The target is a phage ABA sandwich domain-containing protein from Paenibacillus. Its site is a surface of strands and adjoining loops, with a small contribution from a helix, and the binder is a nanobody (VHH).

Target sequence: MRAKKMTDQYLTSKLADLMGFEYFEQKAPPHNFVIKREDGSSDWFIPCSEYNHVKESEDKALDVDQIGYLAHLTYATGHSYHEGLTYDTAEAMLRATPRQRAEAAYMTLKGAQS

Starting nanobody: QVQLVESGGGLVQPGGSLRLSCAASGFDFSGAQMSWVRQAPGEGFEWVSSIGPDGEVYDGDSAKGRFTTSRDDAKNTLYLQMSNLQPEDTGVYYCATSEDLGRGSPSFSWGQGTQVTVSS

Predicted starting complex, target first:
Amino acid sequence: MRAKKMTDQYLTSKLADLMGFEYFEQKAPPHNFVIKREDGSSDWFIPCSEYNHVKESEDKALDVDQIGYLAHLTYATGHSYHEGLTYDTAEAMLRATPRQRAEAAYMTLKGAQS
Amino acid sequence: QVQLVESGGGLVQPGGSLRLSCAASGFDFSGAQMSWVRQAPGEGFEWVSSIGPDGEVYDGDSAKGRFTTSRDDAKNTLYLQMSNLQPEDTGVYYCATSEDLGRGSPSFSWGQGTQVTVSS
Repeated sequence: MRAKKMTDQYLTSKLADLMGFEYFEQKAPPHNFVIKREDGSSDWFIPCSEYNHVKESEDKALDVDQIGYLAHLTYATGHSYHEGLTYDTAEAMLRATPRQRAEAAYMTLKGAQS
Repeated sequence: QVQLVESGGGLVQPGGSLRLSCAASGFDFSGAQMSWVRQAPGEGFEWVSSIGPDGEVYDGDSAKGRFTTSRDDAKNTLYLQMSNLQPEDTGVYYCATSEDLGRGSPSFSWGQGTQVTVSS
């Protein structure tokens, strides 16, 4: 299933799985995912809306497959995979929303599992 | 520091009942949202329920119709009354709390859990 077609909730759960997080979805206000850290602490995980939450997944995706992540991010911003790095695609990536970054991170990490 | 201690787990037959308790200390219990979370063997965490500081209860799918969450602020204790237990309810049940330790950065603290085993 392509990340663009996922709901924020579904994409968040799939991304948390790929990150290897222990987590649950709290369906009480504020209706967010909660991840459990190895040090025993817990954090909210809202990668589709919060830059500081998606950054961890983006960093892992870049570490795993830099070229793949940039291609997926380009695609997530509405450009073609084959456009490469241009001033237009670079600007689109810099302006990318948390949701678009989460889509790219998911596609990159999912591809690396195989 | 925050301490959460669950108790009341045990072995029951299908259809049975258990009451879990969570003794809380080290934070403002009466102002906190409290949650029950469970983990079956070899599976991920599942949210069971939450209860807010003014008593609002939110039930997950597994709790709806069978489990009742309550709190006693005078005793700093969270409760989970479970009825009509089935084998799929087997797991470790954790008490958790979320606290806003900074603006927009809440965290959760977890207890060590209490084992519930439902088998014939």

Numbering runs sequentially along each chain and follows no antibody scheme. The target's strands present F24, V34 and W44 for hydrophobic packing, along with the polar K36, S42 and D43. Its loops supply Q26 through P29, I46 and E50, and a helix carries H53. At the outset, nanobody framework residues V37, F45, W47 and W110 gather around target F24, while CDR3 reaches target V34, S42 and W44.

Every structure and outcome here is a computed prediction, and none has been tested in the laboratory. Each candidate makes one or more swaps in the incumbent, the best nanobody so far.

The first candidate, Y58H, is inferior to the starting design by the score. The tyrosine, in CDR2, lies against target A28 and P29, and with histidine there the complex cannot be modelled with confidence. Proline pairs well with aromatic rings, so the smaller, more polar histidine may cover this loop less well. Y58 stays.

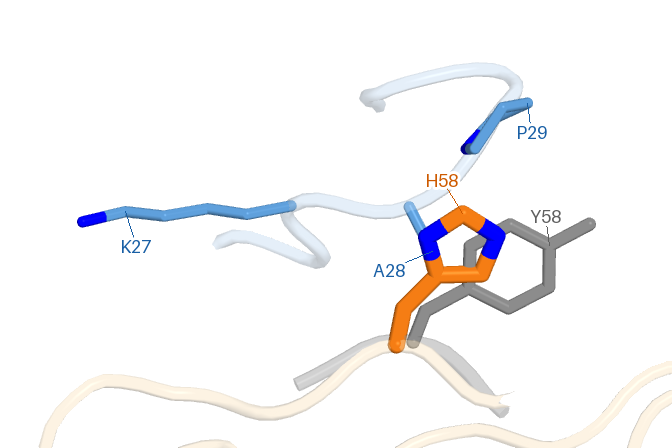
Y58H beside target K27, A28 and P29, with the old side chain gray, the new one orange and target residues blue. Here and below, any dashes link polar atoms that lie close in one sampled model; some don't hold up in repeat predictions, and the text doesn't count them.

P106A, in CDR3, is far superior by the score and becomes the incumbent. Alanine keeps the proline's packing on target W44 and adds a backbone hydrogen bond to target D43. Proline has no amide hydrogen and restricts the backbone, so its removal plausibly frees a donor and lets the loop settle. Elsewhere in the loop, D100 now meets target W44, the G104 backbone bonds to target H53, and F108 exchanges contact with target F24 for D43.

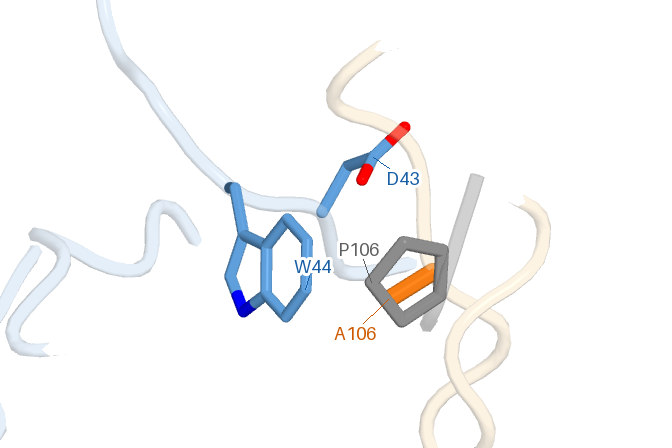
P106A with target D43 and W44.

With Q33Y, in CDR1, the candidate is inferior. Glutamine hydrogen-bonds to the backbone of target P29, whereas tyrosine only rests against that residue. CDR3 also gives up recent gains: A106 and F108 lose target D43, and D100 loses target W44. Packing from the ring seems a poor exchange for these interactions.

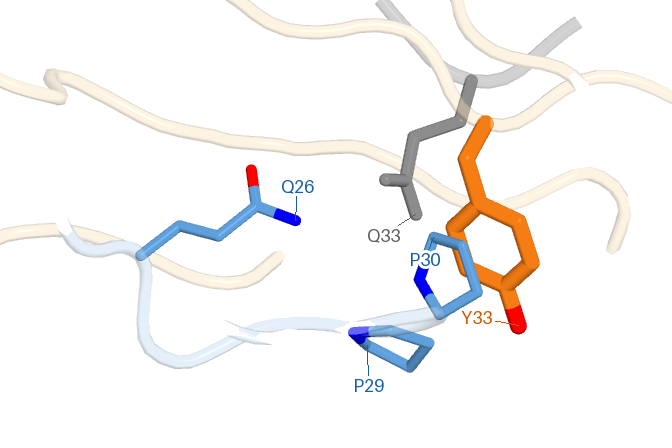
Q33Y near target Q26, P29 and P30.

The CDR3 swap S98Q proves superior by the score and is carried forward. Serine makes no lasting contact, but glutamine hydrogen-bonds to target Q26 and W44 and also packs against the tryptophan. Its extra length apparently lets the amide bridge a loop and a strand of the target.

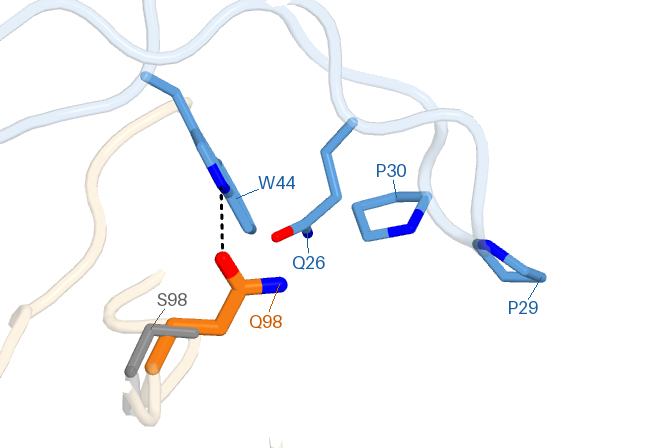
S98Q among target Q26, P29, P30 and W44.

G31S/A32Y/Q98F/G104Y is far inferior to the new incumbent. CDR1 positions 31 and 32 have no steady contact before or after. F98 still packs on target W44 but cannot make the glutamine's hydrogen bonds, while Y104 keeps the backbone bond to target H53 and adds packing on E50. The links from Q33, D100 and A106 to target P29, W44 and D43, respectively, disappear. Losing the amide at 98 is a likely cost, though the swaps are not separated here.

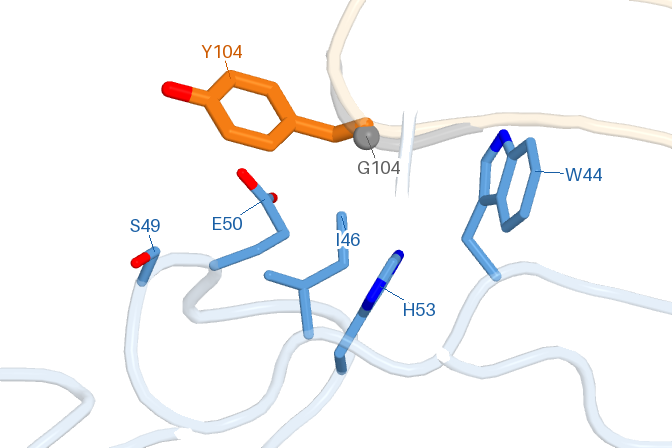
G104Y, one of this candidate's swaps, with target W44, I46, E50 and H53.

G104S on its own is inferior by the score. The backbone bond to target H53 survives, and the serine adds contact with target E50. Since nothing is visibly lost, the contacts do not explain the result.

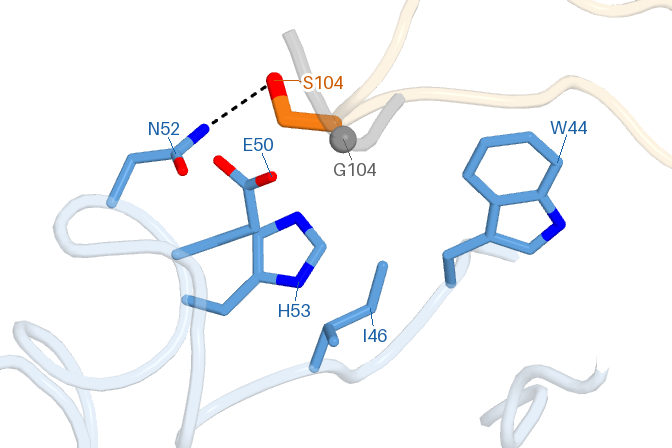
G104S with target W44, I46, E50 and H53.

At the same position, G104Y alone is also inferior. Tyrosine likewise meets target E50 and preserves the bond to H53, but nanobody Q33 and S35 lose their hydrogen bonds to target P29 and Q26, and F108 parts from target D43. In this version of CDR3, glycine may permit a backbone shape that a side chain disturbs.

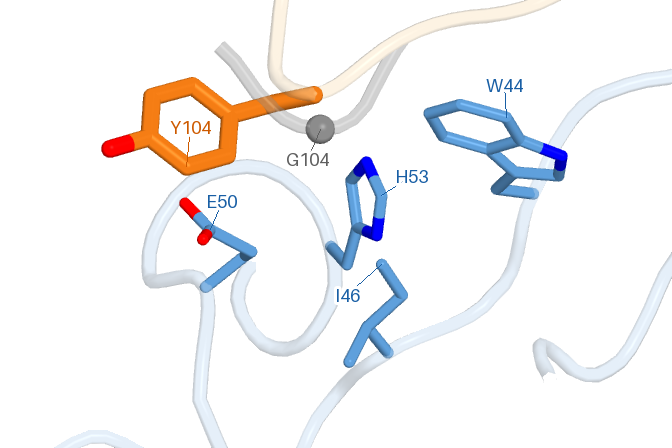
G104Y as a single swap, facing target W44, I46, E50 and H53.

The pair D100Y/G104Y comes out far inferior. Y100 lies on target W44, as the aspartate does. Y104 touches target E50 but now lacks the bond to H53, and A106 and F108 both lose target D43, with F108 returning to target F24. The drop exceeds that for G104Y alone, suggesting that a second bulky ring is hard for the loop to accommodate.

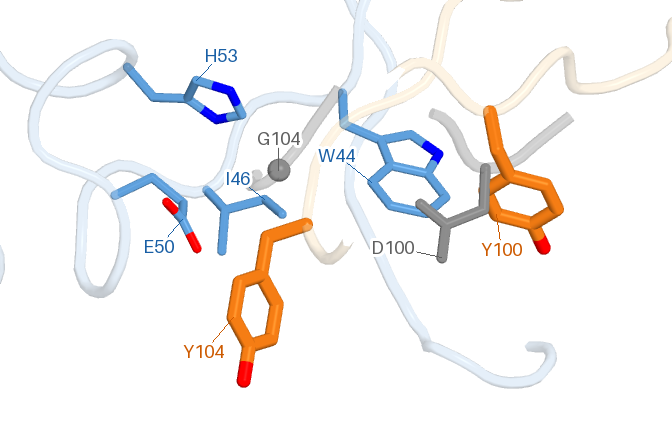
D100Y/G104Y against target W44, I46, E50 and H53.

A32H/Q33T/E56A/G104Y is inferior by the score. Positions 32 in CDR1 and 56 in CDR2 make no steady contact in either form. The shorter T33 gives up the bond to the backbone of target P29, and S35 loses its bond to target Q26. Y104 spreads over target I46 and E50 while keeping the H53 bond, but the wider packing evidently does not rescue the combination.

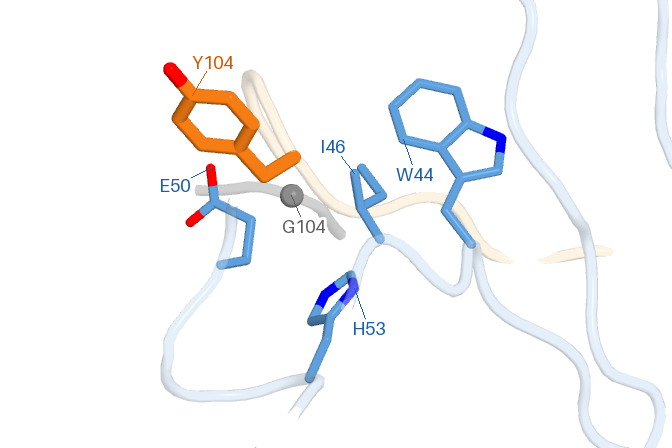
G104Y from this combination, beside target W44, I46, E50 and H53.

In CDR2, G52L/D54N is superior and takes over as incumbent. Neither position holds a steady contact with the target before or after, so the contacts offer no explanation. Replacing a glycine may stiffen the loop, and asparagine removes a negative charge, but neither swap can be given the credit alone.

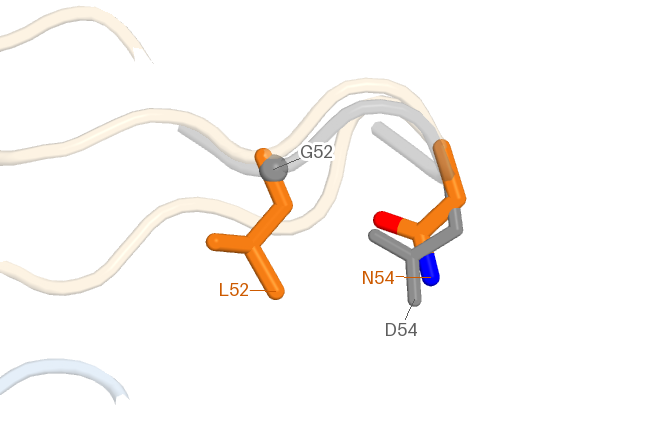
G52L/D54N, with no target residue near enough to draw.

R103G is level with the incumbent by the score and is not adopted. The CDR3 arginine only grazes target E50, and glycine does the same. Although the opposite charges might suggest a salt bridge, this side chain appears to contribute little.

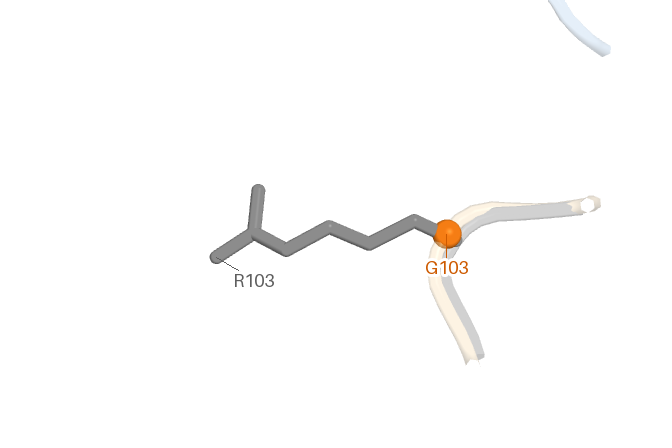
R103G, with no target residue within drawing range.

The candidate G102S/S107K, also in CDR3, is far inferior. Position 102 stays without a steady contact, and the lysine gains only a glancing one with target S42. Meanwhile Q98 loses its hydrogen bond to target W44, and A106 and F108 lose target D43. The damage thus seems to pass through the loop to unchanged residues.

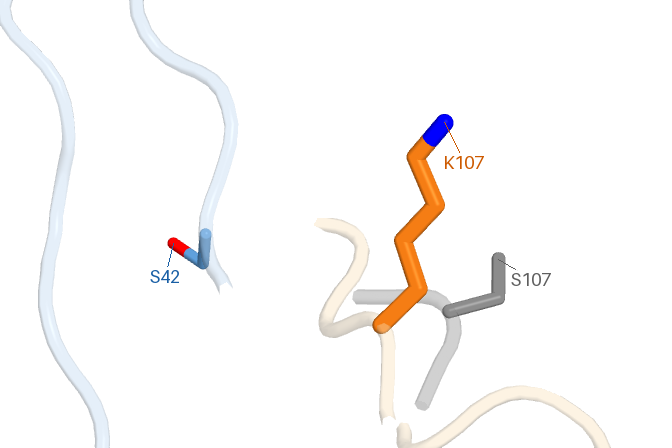
S107K next to target S42.

Taken alone, G102S is again far inferior by the score, so the lysine is not needed for a large drop. The serine finds no stable partner, yet the hydrogen bonds from Q98 to target W44 and from A106 to target D43 vanish, as does D100's packing on target W44. With these neighbours, glycine probably helps the loop hold its shape.

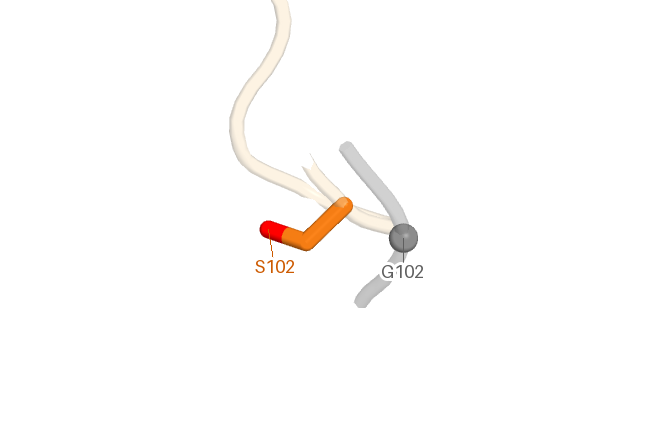
G102S, with no target residue close enough to show.

S35L/D100Q/G102S/G104S is superior by the score, and all its swaps enter the incumbent. In CDR1, S35 by now only brushes target Q26, whereas leucine packs on both F24 and Q26, adding nonpolar surface at the aromatic patch. Q100 keeps the contact with target W44, and S102 lightly touches it. S104 meets target E50 and retains the backbone bond to H53. Nanobody S50 gains a hydrogen bond to target Q26, while W47 loses target A28. Each serine swap is unfavorable alone, so either L35 and Q100 outweigh the cost or the loop accommodates the changes better together.

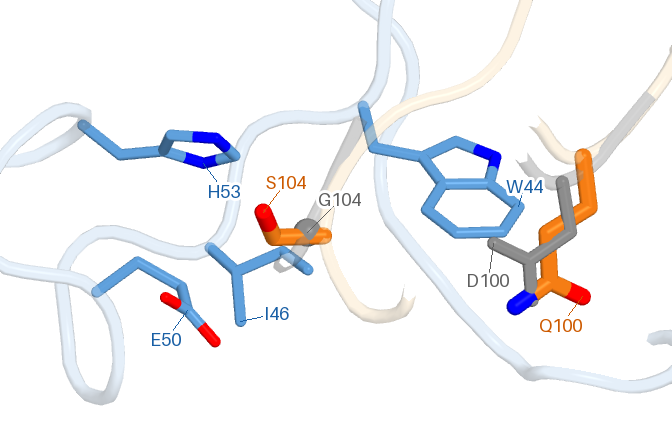
D100Q and G104S with target W44, I46, E50 and H53.

Against this incumbent, R103L/F108R is far inferior. R103 merely skims target W44 and I46, but F108 is seated among target V34, S42, D43 and W44. The candidate yields no reliable arrangement of the complex, so its contacts are unknown. Placing a charge in the phenylalanine's partly hydrophobic seat is a plausible cause, although R103L may contribute.

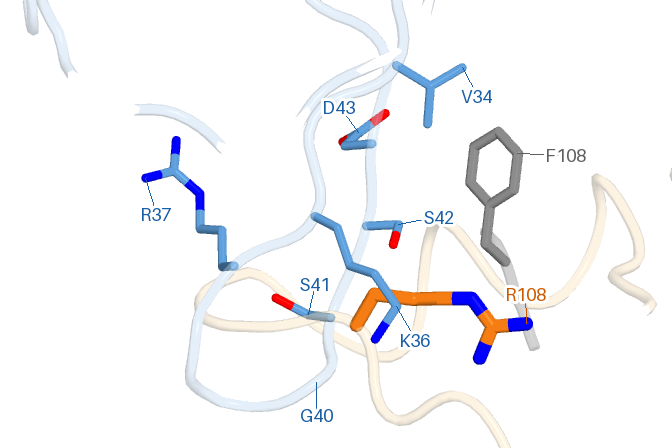
F108R laid onto the earlier design's pose, near target V34, K36, S42 and D43.

By the score, F108S is far inferior too. Of the ring's contacts, serine retains only a faint touch on target S42, and the hydrogen bonds from Q98 to target W44 and from A106 to target D43 are lost. This single swap suggests that the ring both covers the strand surface and braces the rest of CDR3.

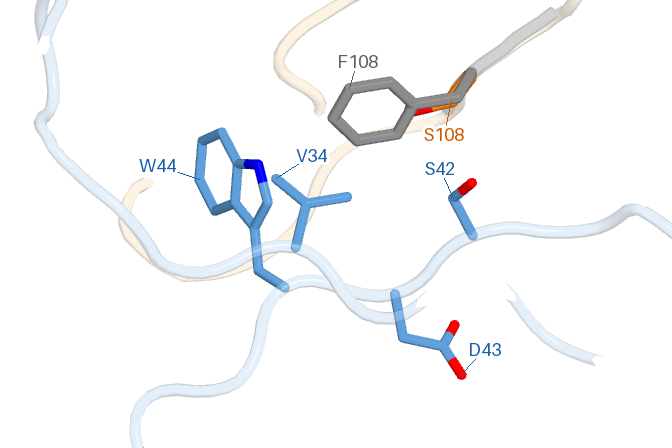
F108S with target V34, S42, D43 and W44.

The best design overall is therefore S35L/G52L/D54N/S98Q/D100Q/G102S/G104S/P106A. It is far superior to the start by the score, and its interface is predicted with confidence.

Final nanobody: QVQLVESGGGLVQPGGSLRLSCAASGFDFSGAQMLWVRQAPGEGFEWVSSILPNGEVYDGDSAKGRFTTSRDDAKNTLYLQMSNLQPEDTGVYYCATQEQLSRSSASFSWGQGTQVTVSS

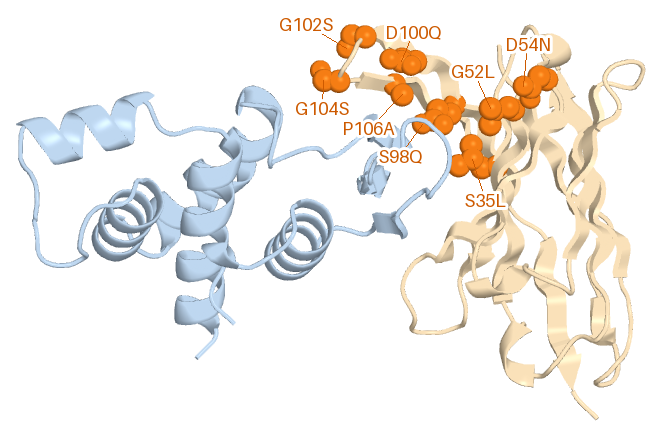
The final complex, with the target pale blue, the nanobody pale orange and side chains that differ from the start as orange spheres.

The predictions favor a binder that covers target F24 and W44 and places hydrogen bonds around them. Target F24 takes aliphatic and aromatic side chains from nanobody L35, V37, F45, W47 and W110, while target W44 is met by Q98, Q100, A106 and F108. The clearest preferences are for alanine over proline at 106, with its backbone bonded to target D43, a long amide at 98 to bridge target Q26 and W44, and an aromatic ring at 108. Around target P29, the nanobody fares better with glutamine at 33 and tyrosine at 58.

The predictions disfavor shrinking the rings at 58 and 108, trading hydrogen-bonding glutamines for aromatics, and placing tyrosine at 104. Glycines 102 and 104 are best not replaced singly, as serine succeeds there only alongside other swaps. Above all, they favor preserving the backbone bond from A106 to target D43, which is missing from every far inferior candidate whose contacts can be modelled.